Scientist: Which surface does the binder cover? The target is a bacteriocin of the lactococcin 972 family, from Microbacteriaceae, and the design is an 81-residue minibinder.

Target sequence: MNKFIKVTGAIALSMGLTFGAGQAAQAITAYPAGGTWQYGINQPSSTYYVYSNYHHPSALHRSTACNISSCSRSADRGAGIWSYASIVASGAFFGTNNTAYYYKY

Starting binder: QDDDDDAIAAAKEEILKEAEKNGNGFFTLEEAASLMARPLKKNKKARRIIRAMREAAKKAKKRGEVSLFTQDQFKELLESL

This is the structural model for those sequences.
Amino acid sequence: MNKFIKVTGAIALSMGLTFGAGQAAQAITAYPAGGTWQYGINQPSSTYYVYSNYHHPSALHRSTACNISSCSRSADRGAGIWSYASIVASGAFFGTNNTAYYYKY
Amino acid sequence: QDDDDDAIAAAKEEILKEAEKNGNGFFTLEEAASLMARPLKKNKKARRIIRAMREAAKKAKKRGEVSLFTQDQFKELLESL
């Protein structure tokens, strides 16, 4: 388990997941810029998807998920409303052309 | 005989076994680097790759960005070593 100091950015954790072990693909949760950011890759069927969901209690915000060629950007969301973004994941090559973003205005 | 080949193969098995405990089926760049670091600490090529992965993750974090890849992509990385 990695020890992490008070940071405002995303943290890679090796602890037990904050989600139940029965979830097929579990989000990573982080708390950047005062909000809650949940992101990952899931496979609801035969296709992998990159997703990026962000919530902020007091600020306008959005999120984005990108693959190798394009991005899916959420609408702007007001305080207390989750933004959602997802796109088909690129899976063919190492180089991590799948990315998740958050943004607080 | 080449002890390096045997050591690399053993390290890859250890990394994949530990990766299966993740349960997510995907990895961040930093998670992958962390899984690789100890088992491959004596391999110079691997250390360079791990350092590059960590630097890329650090740069991306400043932009509010996280790179993600699947289990299959992680296996491809290990096969390249």
């Amino acid at each position: 388990m990695n020890k992490f100091i008070k940071v405002t950015g995303a943290i890679a954790l090796s602890m037990g997941l904050t989600f139940g072990a029965g979830q097929a693909a579990q989000a990573i949760t982080a708390y950047p810029a005062g909000g809650t950011w949940q992101y990952g890759i899931n496979q609801p069927s035969s296709t992998y998807y990159v997703y990026s969901n962000y919530h902020h209690p007091s600020a306008l915000h959005r999120s984005t998920a990108c693959n190798i060629s394009s991005c899916s950007r959420s609408a702007d969301r007001g305080a207390g409303i989750w933004s959602y973004a997802s796109i088909v994941a690129s899976g063919a090559f190492f180089g991590t052309n799948n990315t998740a973003y958050y943004y607080k205005y | 005989q080449d002890d390096d080949d045997d050591a690399i193969a053993a390290a890859k098995e250890e990394i994949l076994k530990e990766a299966e405990k993740n349960g997510n089926g995907f990895f961040t760049l930093e998670e992958a680097a962390s899984l690789m670091a100890r088992p491959l600490k004596k391999n110079k090529k691997a250390r360079r790759i791990i350092r590059a992965m960590r630097e890329a993750a650090k740069k991306a974090k400043k932009r509010g960005e996280v790179s993600l890849f699947t289990q299959d992509q992680f296996k491809e990385l290990l096969e390249s070593l």

Colleague: It covers a patch of target strands that includes Ile28, Trp37 and Tyr39 to Ile41, plus the loop around Phe94. A short stretch of binder backbone hydrogen-bonds along the target strand from Asn98 to Tyr102. All structures and binding effects here come from computation rather than measurement. Each round makes a substitution in the template, meaning the best design so far.

Scientist: What does Leu68→Val do, in the binder's strand?

Colleague: It is predicted to impair binding severely. Leucine lies against target Tyr39, Gly40 and Ile41, with a backbone hydrogen bond to Asn98, whereas the valine variant has no reliable placement. Glycine has no side chain to meet the binder halfway, so valine may be too short.

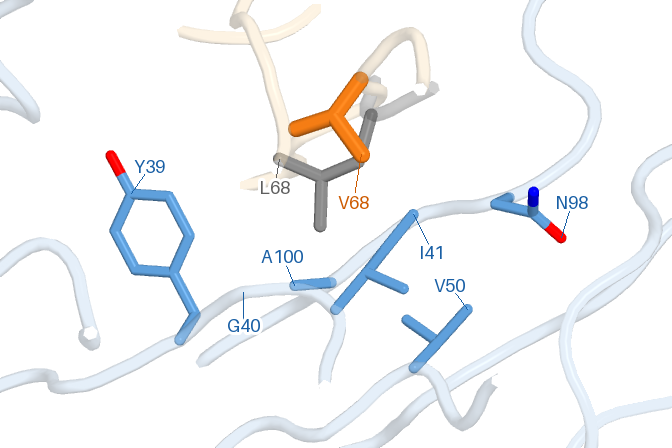
Leu68→Val is overlaid on the template's pose, with the old side chain gray, the new one orange and target residues, including Tyr39, Gly40 and Ile41, blue. These views use one predicted model apiece and draw its polar contacts as dashes; the text counts only contacts that most of the models share.

Scientist: And Phe26→Asn, in a binder loop?

Colleague: That is predicted to impair binding greatly. The ring covers target Gln26, Ile28, Gly40 and Ile41, and with asparagine the binding position becomes uncertain. A small polar amide probably cannot replace a broad nonpolar face against two isoleucines.

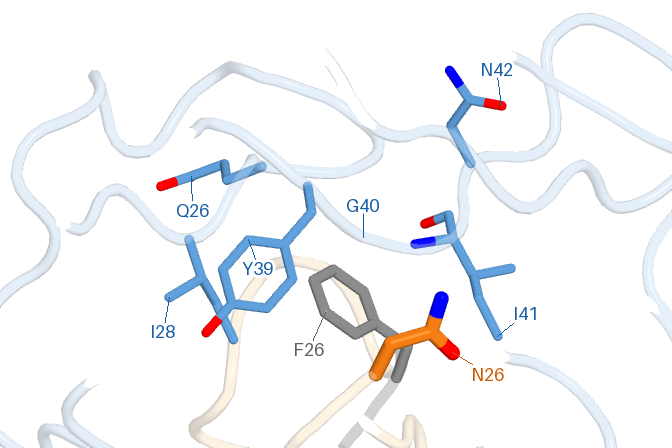
Phe26→Asn is overlaid on the template's pose near target Gln26, Ile28 and Ile41.

Scientist: What about Gly64→Thr, just before the binder's strand?

Colleague: It is predicted to impair binding. Threonine keeps glycine's backbone hydrogen bond with target Tyr102, adds another to that backbone and rests against the residue. The binder shifts, its Asp72 bonding to target Tyr48 and its Leu77 meeting target Phe93. These gains don't explain the result.

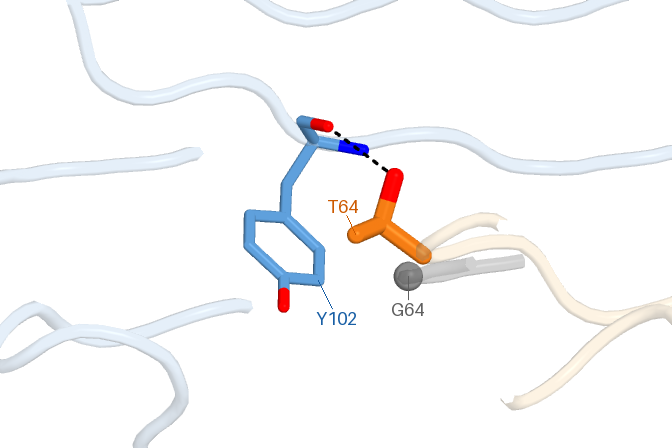
Gly64→Thr is shown beside target Tyr102.

Scientist: Within the strand, how does Val66→Ser fare?

Colleague: Serine is predicted to impair binding sharply. Valine sits against target Trp37 and Tyr39 while its backbone pairs with Ala100; with serine, no dependable complex emerges. Those aromatic rings likely need a nonpolar partner of suitable shape.

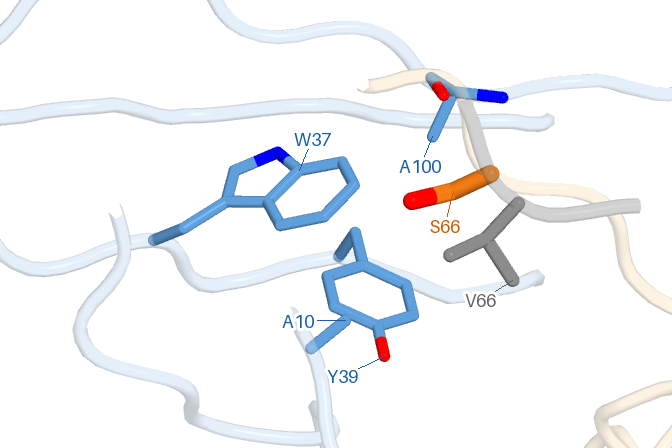
Val66→Ser is superimposed on the template's pose by target Trp37, Tyr39 and Ala100.

Scientist: What happens with Phe26→Thr?

Colleague: This substitution is also predicted to impair binding severely. The ring that spans target Gln26, Ile28, Gly40 and Ile41 is gone, and the binder cannot be placed with confidence. Threonine's methyl group presumably supplies too little nonpolar surface.

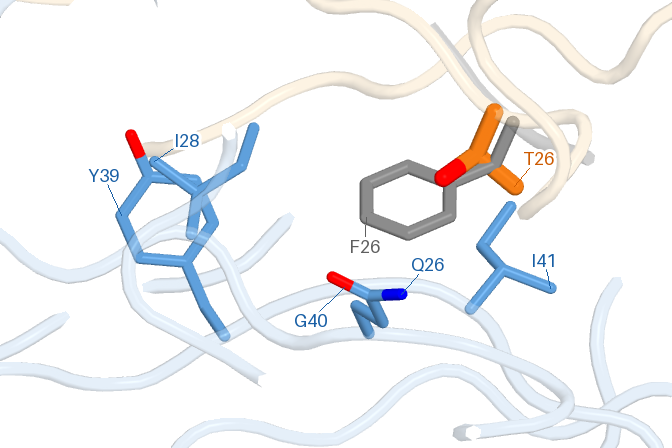
Phe26→Thr is laid onto the template's pose near target Ile28, Gly40 and Ile41.

Scientist: And Glu18→Ala, in the binder's first helix?

Colleague: Predicted binding is essentially unchanged, so the template stays. Neither side chain touches the target steadily, which may be why the charge is dispensable. Binder Phe26 loses contact with target Gln26 at no evident cost.

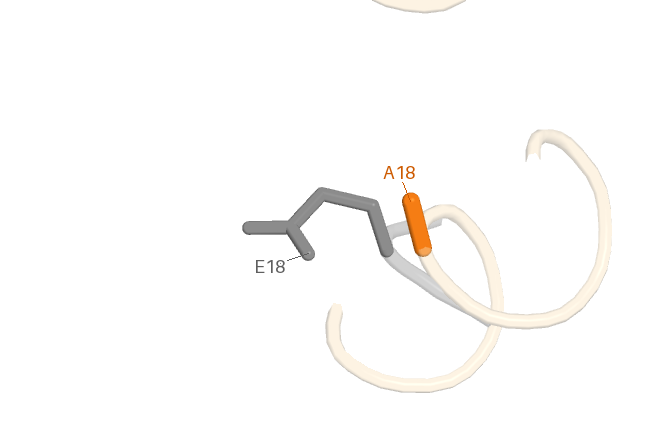
Glu18→Ala is shown with no target residue close enough to draw.

Scientist: What does Gly23→Pro do, in the loop after that helix?

Colleague: It is predicted to improve binding, and this becomes the template. Glycine has no steady contact, while proline just grazes target Ala24, Ala25 and Gln26. The binder shifts, and its Asn24 stops resting on target Gln26. Proline restricts the backbone, so a stiffer loop may matter more than those light contacts.

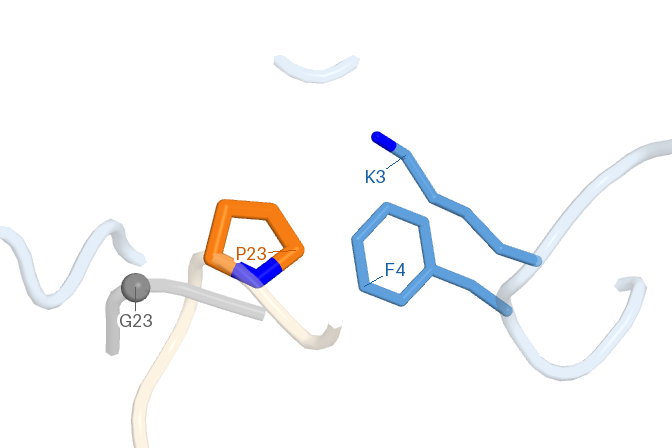
Gly23→Pro is shown with target Lys3 and Phe4.

Scientist: With Pro23 in place, what does Phe26→Trp do?

Colleague: Tryptophan is predicted to impair binding. It covers target Ile28, Gly40 and Ile41 as phenylalanine does, and adds a hydrogen bond to the backbone of Ile41. The contacts alone don't account for the loss. Perhaps the larger double ring fits the space less comfortably, and the extra bond cannot compensate.

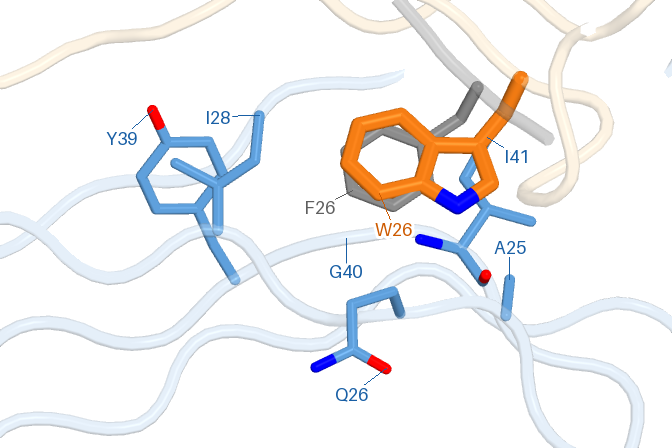
Phe26→Trp is shown with target Ile28, Gly40 and Ile41.

Scientist: How about Glu31→Asp, in the binder's second helix?

Colleague: It is predicted to leave binding about the same, and is not kept. The binder's position shifts, but neither residue holds a target contact. Aspartate simply carries the same negative charge on a shorter side chain.

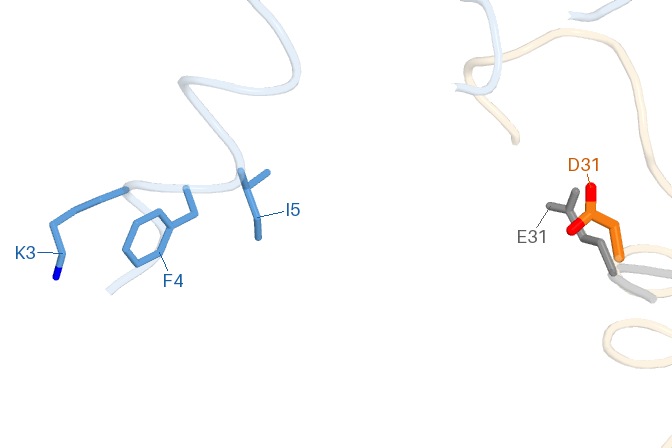
Glu31→Asp appears with target Lys3, Phe4 and Ile5.

Scientist: What comes of Val66→Leu?

Colleague: Leucine is predicted to impair binding greatly. Valine's fit against target Trp37 and Tyr39, with its backbone bond to Ala100, gives way to an uncertain arrangement. Since serine also fares poorly, the site seems to need valine's compact nonpolar shape, and perhaps its strand-favoring branch near the backbone.

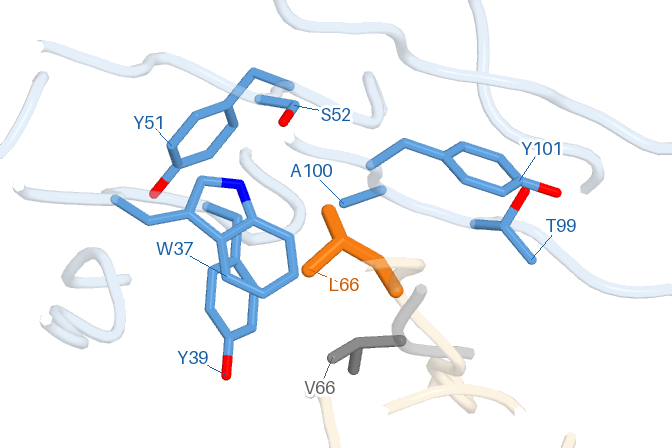
Val66→Leu is overlaid on the template's pose beside target Trp37, Tyr39 and Ala100.

Scientist: And Gln73→Tyr, in the binder's fourth helix?

Colleague: This one is predicted to impair binding sharply. Glutamine hydrogen-bonds to the backbone of target Ser90. Tyrosine gives up that bond and leans on Gly95 and Thr96, farther along the same target loop, while the binder shifts. A slim, flexible amide can probably reach this exposed backbone in a way that a bulky ring cannot.

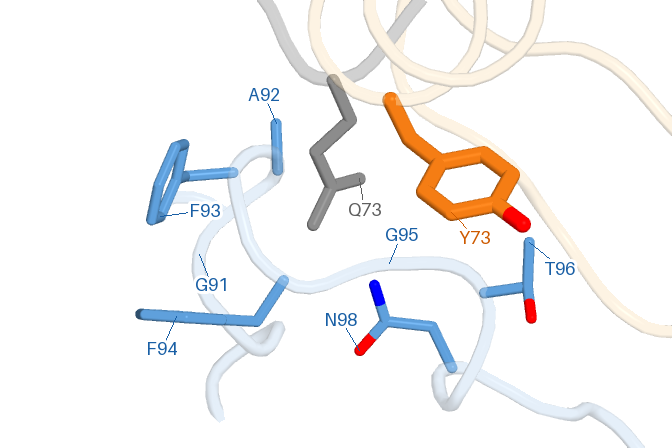
Gln73→Tyr is shown by the target loop, including Phe94, Gly95 and Thr96.

Scientist: Back in the strand, what is the effect of Leu68→His?

Colleague: Histidine is predicted to impair binding severely. In the template, leucine touches target Tyr39, Gly40, Ile41 and Asn98, and pairs with the last through its backbone. The variant finds no convincing position on the target. A flat, polar ring likely suits this largely nonpolar spot poorly, since burying its nitrogens without hydrogen-bond partners is costly.

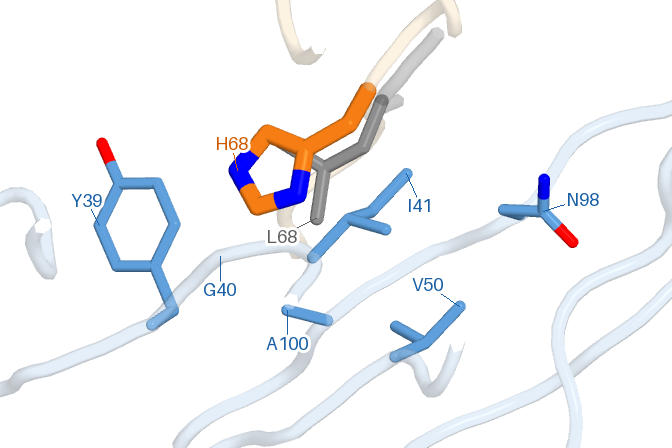
Leu68→His is laid onto the template's pose near target Tyr39, Gly40, Ile41 and Asn98.

Scientist: What about reversing a charge in the second helix, with Glu30→Arg?

Colleague: Binding is predicted to stay much as it is, and the template keeps its glutamate. That residue only brushes target Ile5, and arginine has no lasting contact. Elsewhere, binder Leu77 comes against target Phe93. The position appears too peripheral for the sign of its charge to matter much.

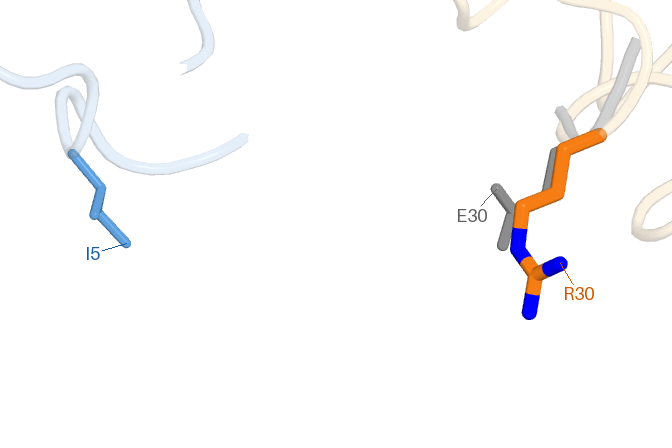
Glu30→Arg is shown with target Ile5.

Scientist: How does Thr28→Met fare, in the loop leading into that helix?

Colleague: It is predicted to impair binding greatly. Threonine hardly reaches target Ile28 and Tyr39, whereas methionine settles against both. Binder Gln73 also gains a hydrogen bond to the backbone of target Ala92 and a contact with Phe93. None of this explains the decline. Threonine just ahead of a helix often caps it by bonding to the backbone, so the cost may lie within the binder itself.

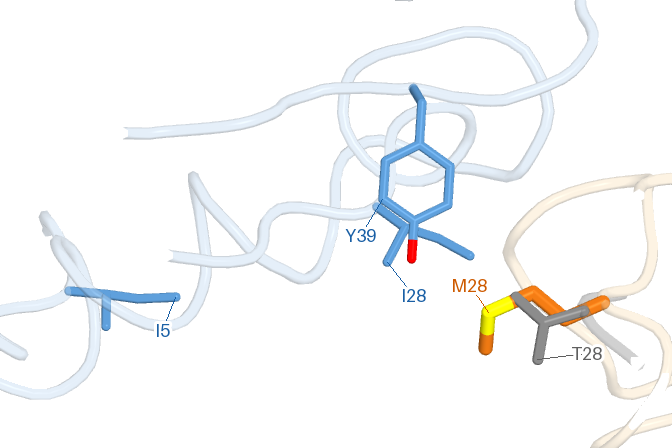
Thr28→Met appears alongside target Ile5, Ile28 and Tyr39.

Scientist: And Glu31→Ser?

Colleague: Serine is predicted to improve binding, and it joins Pro23 in the template. Neither the old residue nor the new one touches the target consistently, so the contacts offer no explanation. Because aspartate here makes little difference, removing the negative charge may count for more than shortening the side chain, though that is only an inference.

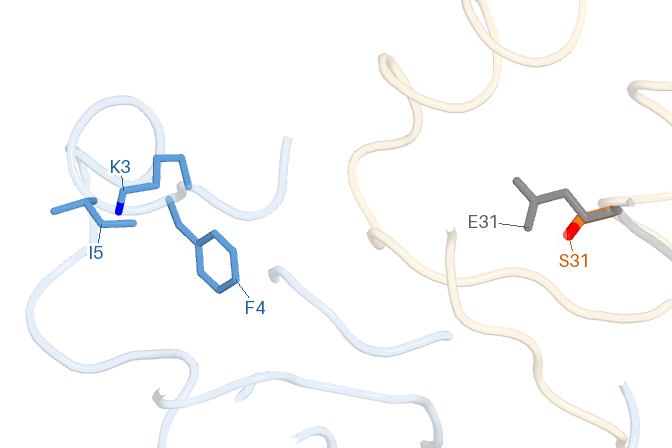
Glu31→Ser is shown with target Lys3, Phe4 and Ile5.

Scientist: On that template, what does Leu68→Phe do?

Colleague: The substitution is predicted to impair binding drastically. Leucine still lies across target Tyr39, Gly40 and Ile41, with its backbone bonded to Asn98, but the phenylalanine variant has no trustworthy binding mode. Being nonpolar is apparently not enough. Taken with valine and histidine, this suggests a site matched to leucine's length and branching.

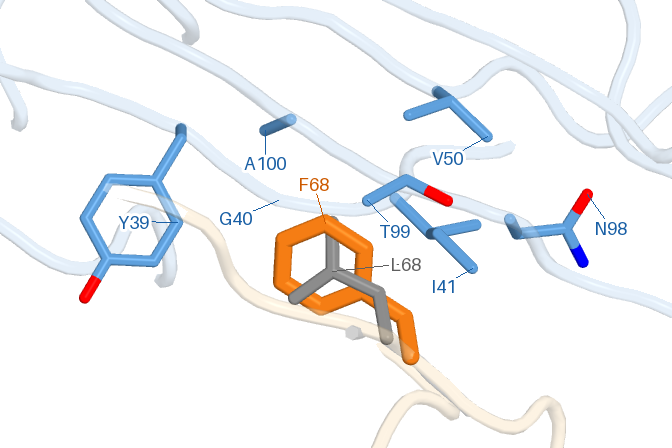
Leu68→Phe is superimposed on the template's pose by target Tyr39, Gly40, Ile41 and Val50.

Scientist: What happens with Phe26→Tyr?

Colleague: Adding that hydroxyl is predicted to impair binding severely. Both rings cover target Ile28, Gly40 and Ile41. Tyrosine trades phenylalanine's packing against target Gln26 and Ala27 for a contact with Ala25 and a hydrogen bond to the backbone of Gln26. Meanwhile, binder Val66 stops resting against target Ala100. Making room for the hydroxyl may disturb the wider fit; as with tryptophan, a new hydrogen bond brings no net gain.

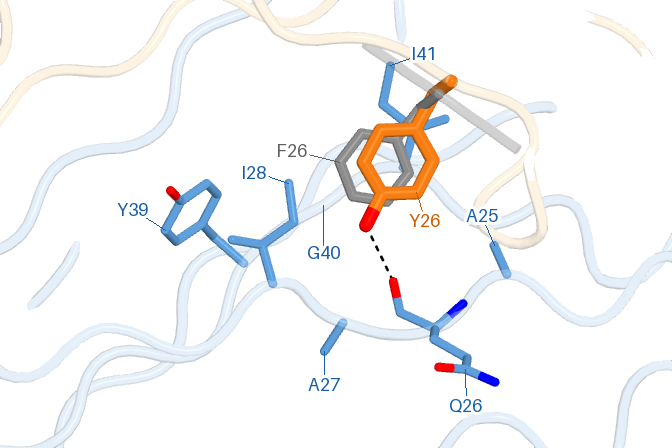
Phe26→Tyr is shown among target Ala25, Gln26, Ile28, Gly40 and Ile41.

Scientist: And Phe69→Asn, in the loop just after the binder's strand?

Colleague: That is predicted to improve binding, and it is carried forward. Phenylalanine only skims target Ile41 and Thr96, while asparagine rests against target Phe94 and hydrogen-bonds to the backbone of Gly95. Binder Leu29, Ala32 and Met53 now meet Phe94 too. In exchange, binder Gln73 loses a bond to the backbone of target Gly91, and binder Glu76 leaves target Phe93. The smaller side chain plausibly makes room for the target's own ring to nestle among the binder's helices, while its amide holds the neighboring backbone.

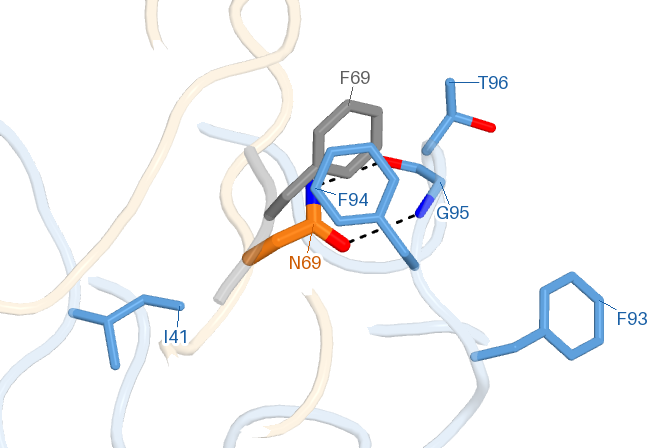
Phe69→Asn is shown with target Ile41, Phe94, Gly95 and Thr96.

Scientist: What about Arg54→Trp, in the binder's third helix?

Colleague: No appreciable change in binding is predicted, so arginine stays. Neither residue maintains contact with the target, and a large aromatic side chain presumably adds little where it has nothing to lie against.

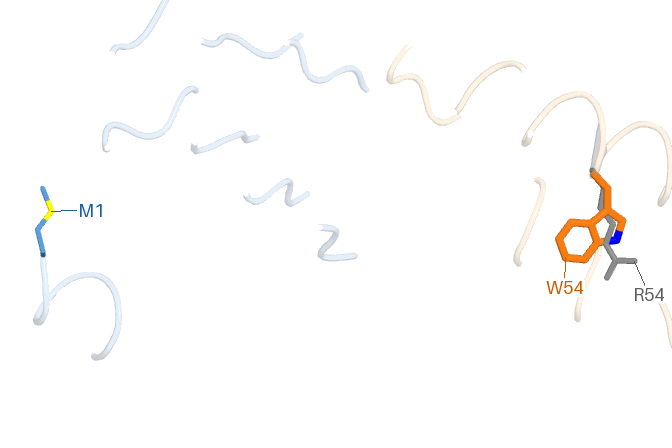
Arg54→Trp is shown with target Met1.

Scientist: Which design comes out best overall?

Colleague: The one carrying Gly23→Pro, Glu31→Ser and Phe69→Asn. Together they are predicted to improve binding greatly over the starting design, and the modelled interface is a confident one.

Final binder: QDDDDDAIAAAKEEILKEAEKNPNGFFTLESAASLMARPLKKNKKARRIIRAMREAAKKAKKRGEVSLNTQDQFKELLESL

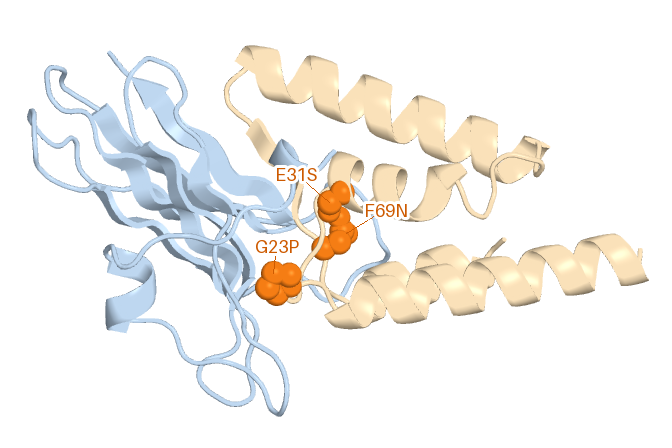
The whole final complex is shown with the target pale blue, the binder pale orange, and the side chains of Pro23, Ser31 and Asn69 as orange spheres.

Scientist: So what does this target want from a binder?

Colleague: The predictions favor backbone pairing of binder Gly64, Val66 and Leu68 with target Tyr102, Ala100 and Asn98, supported by closely fitted nonpolar side chains. That means valine at binder position 66 against target Trp37 and Tyr39, leucine at 68 over target Tyr39 to Ile41, and phenylalanine at 26 across target Ile28, Gly40 and Ile41.

They also favor room for target Phe94, which ends up among binder Leu29, Ala32, Met53, Phe74 and Leu77. The amides of binder Asn69 and Gln73 suit the exposed backbone of that target loop. At the margins, the preference is for proline at binder position 23, whose backbone bonds to target Gln26 in the final design, and serine at 31.

They argue against changing size, shape or polarity at binder positions 26, 66 and 68, and against threonine at 64, methionine at 28 or tyrosine at 73, even where new contacts appear. The substitutions tried at 18, 30 and 54, which have little or no target contact, leave predicted binding about the same.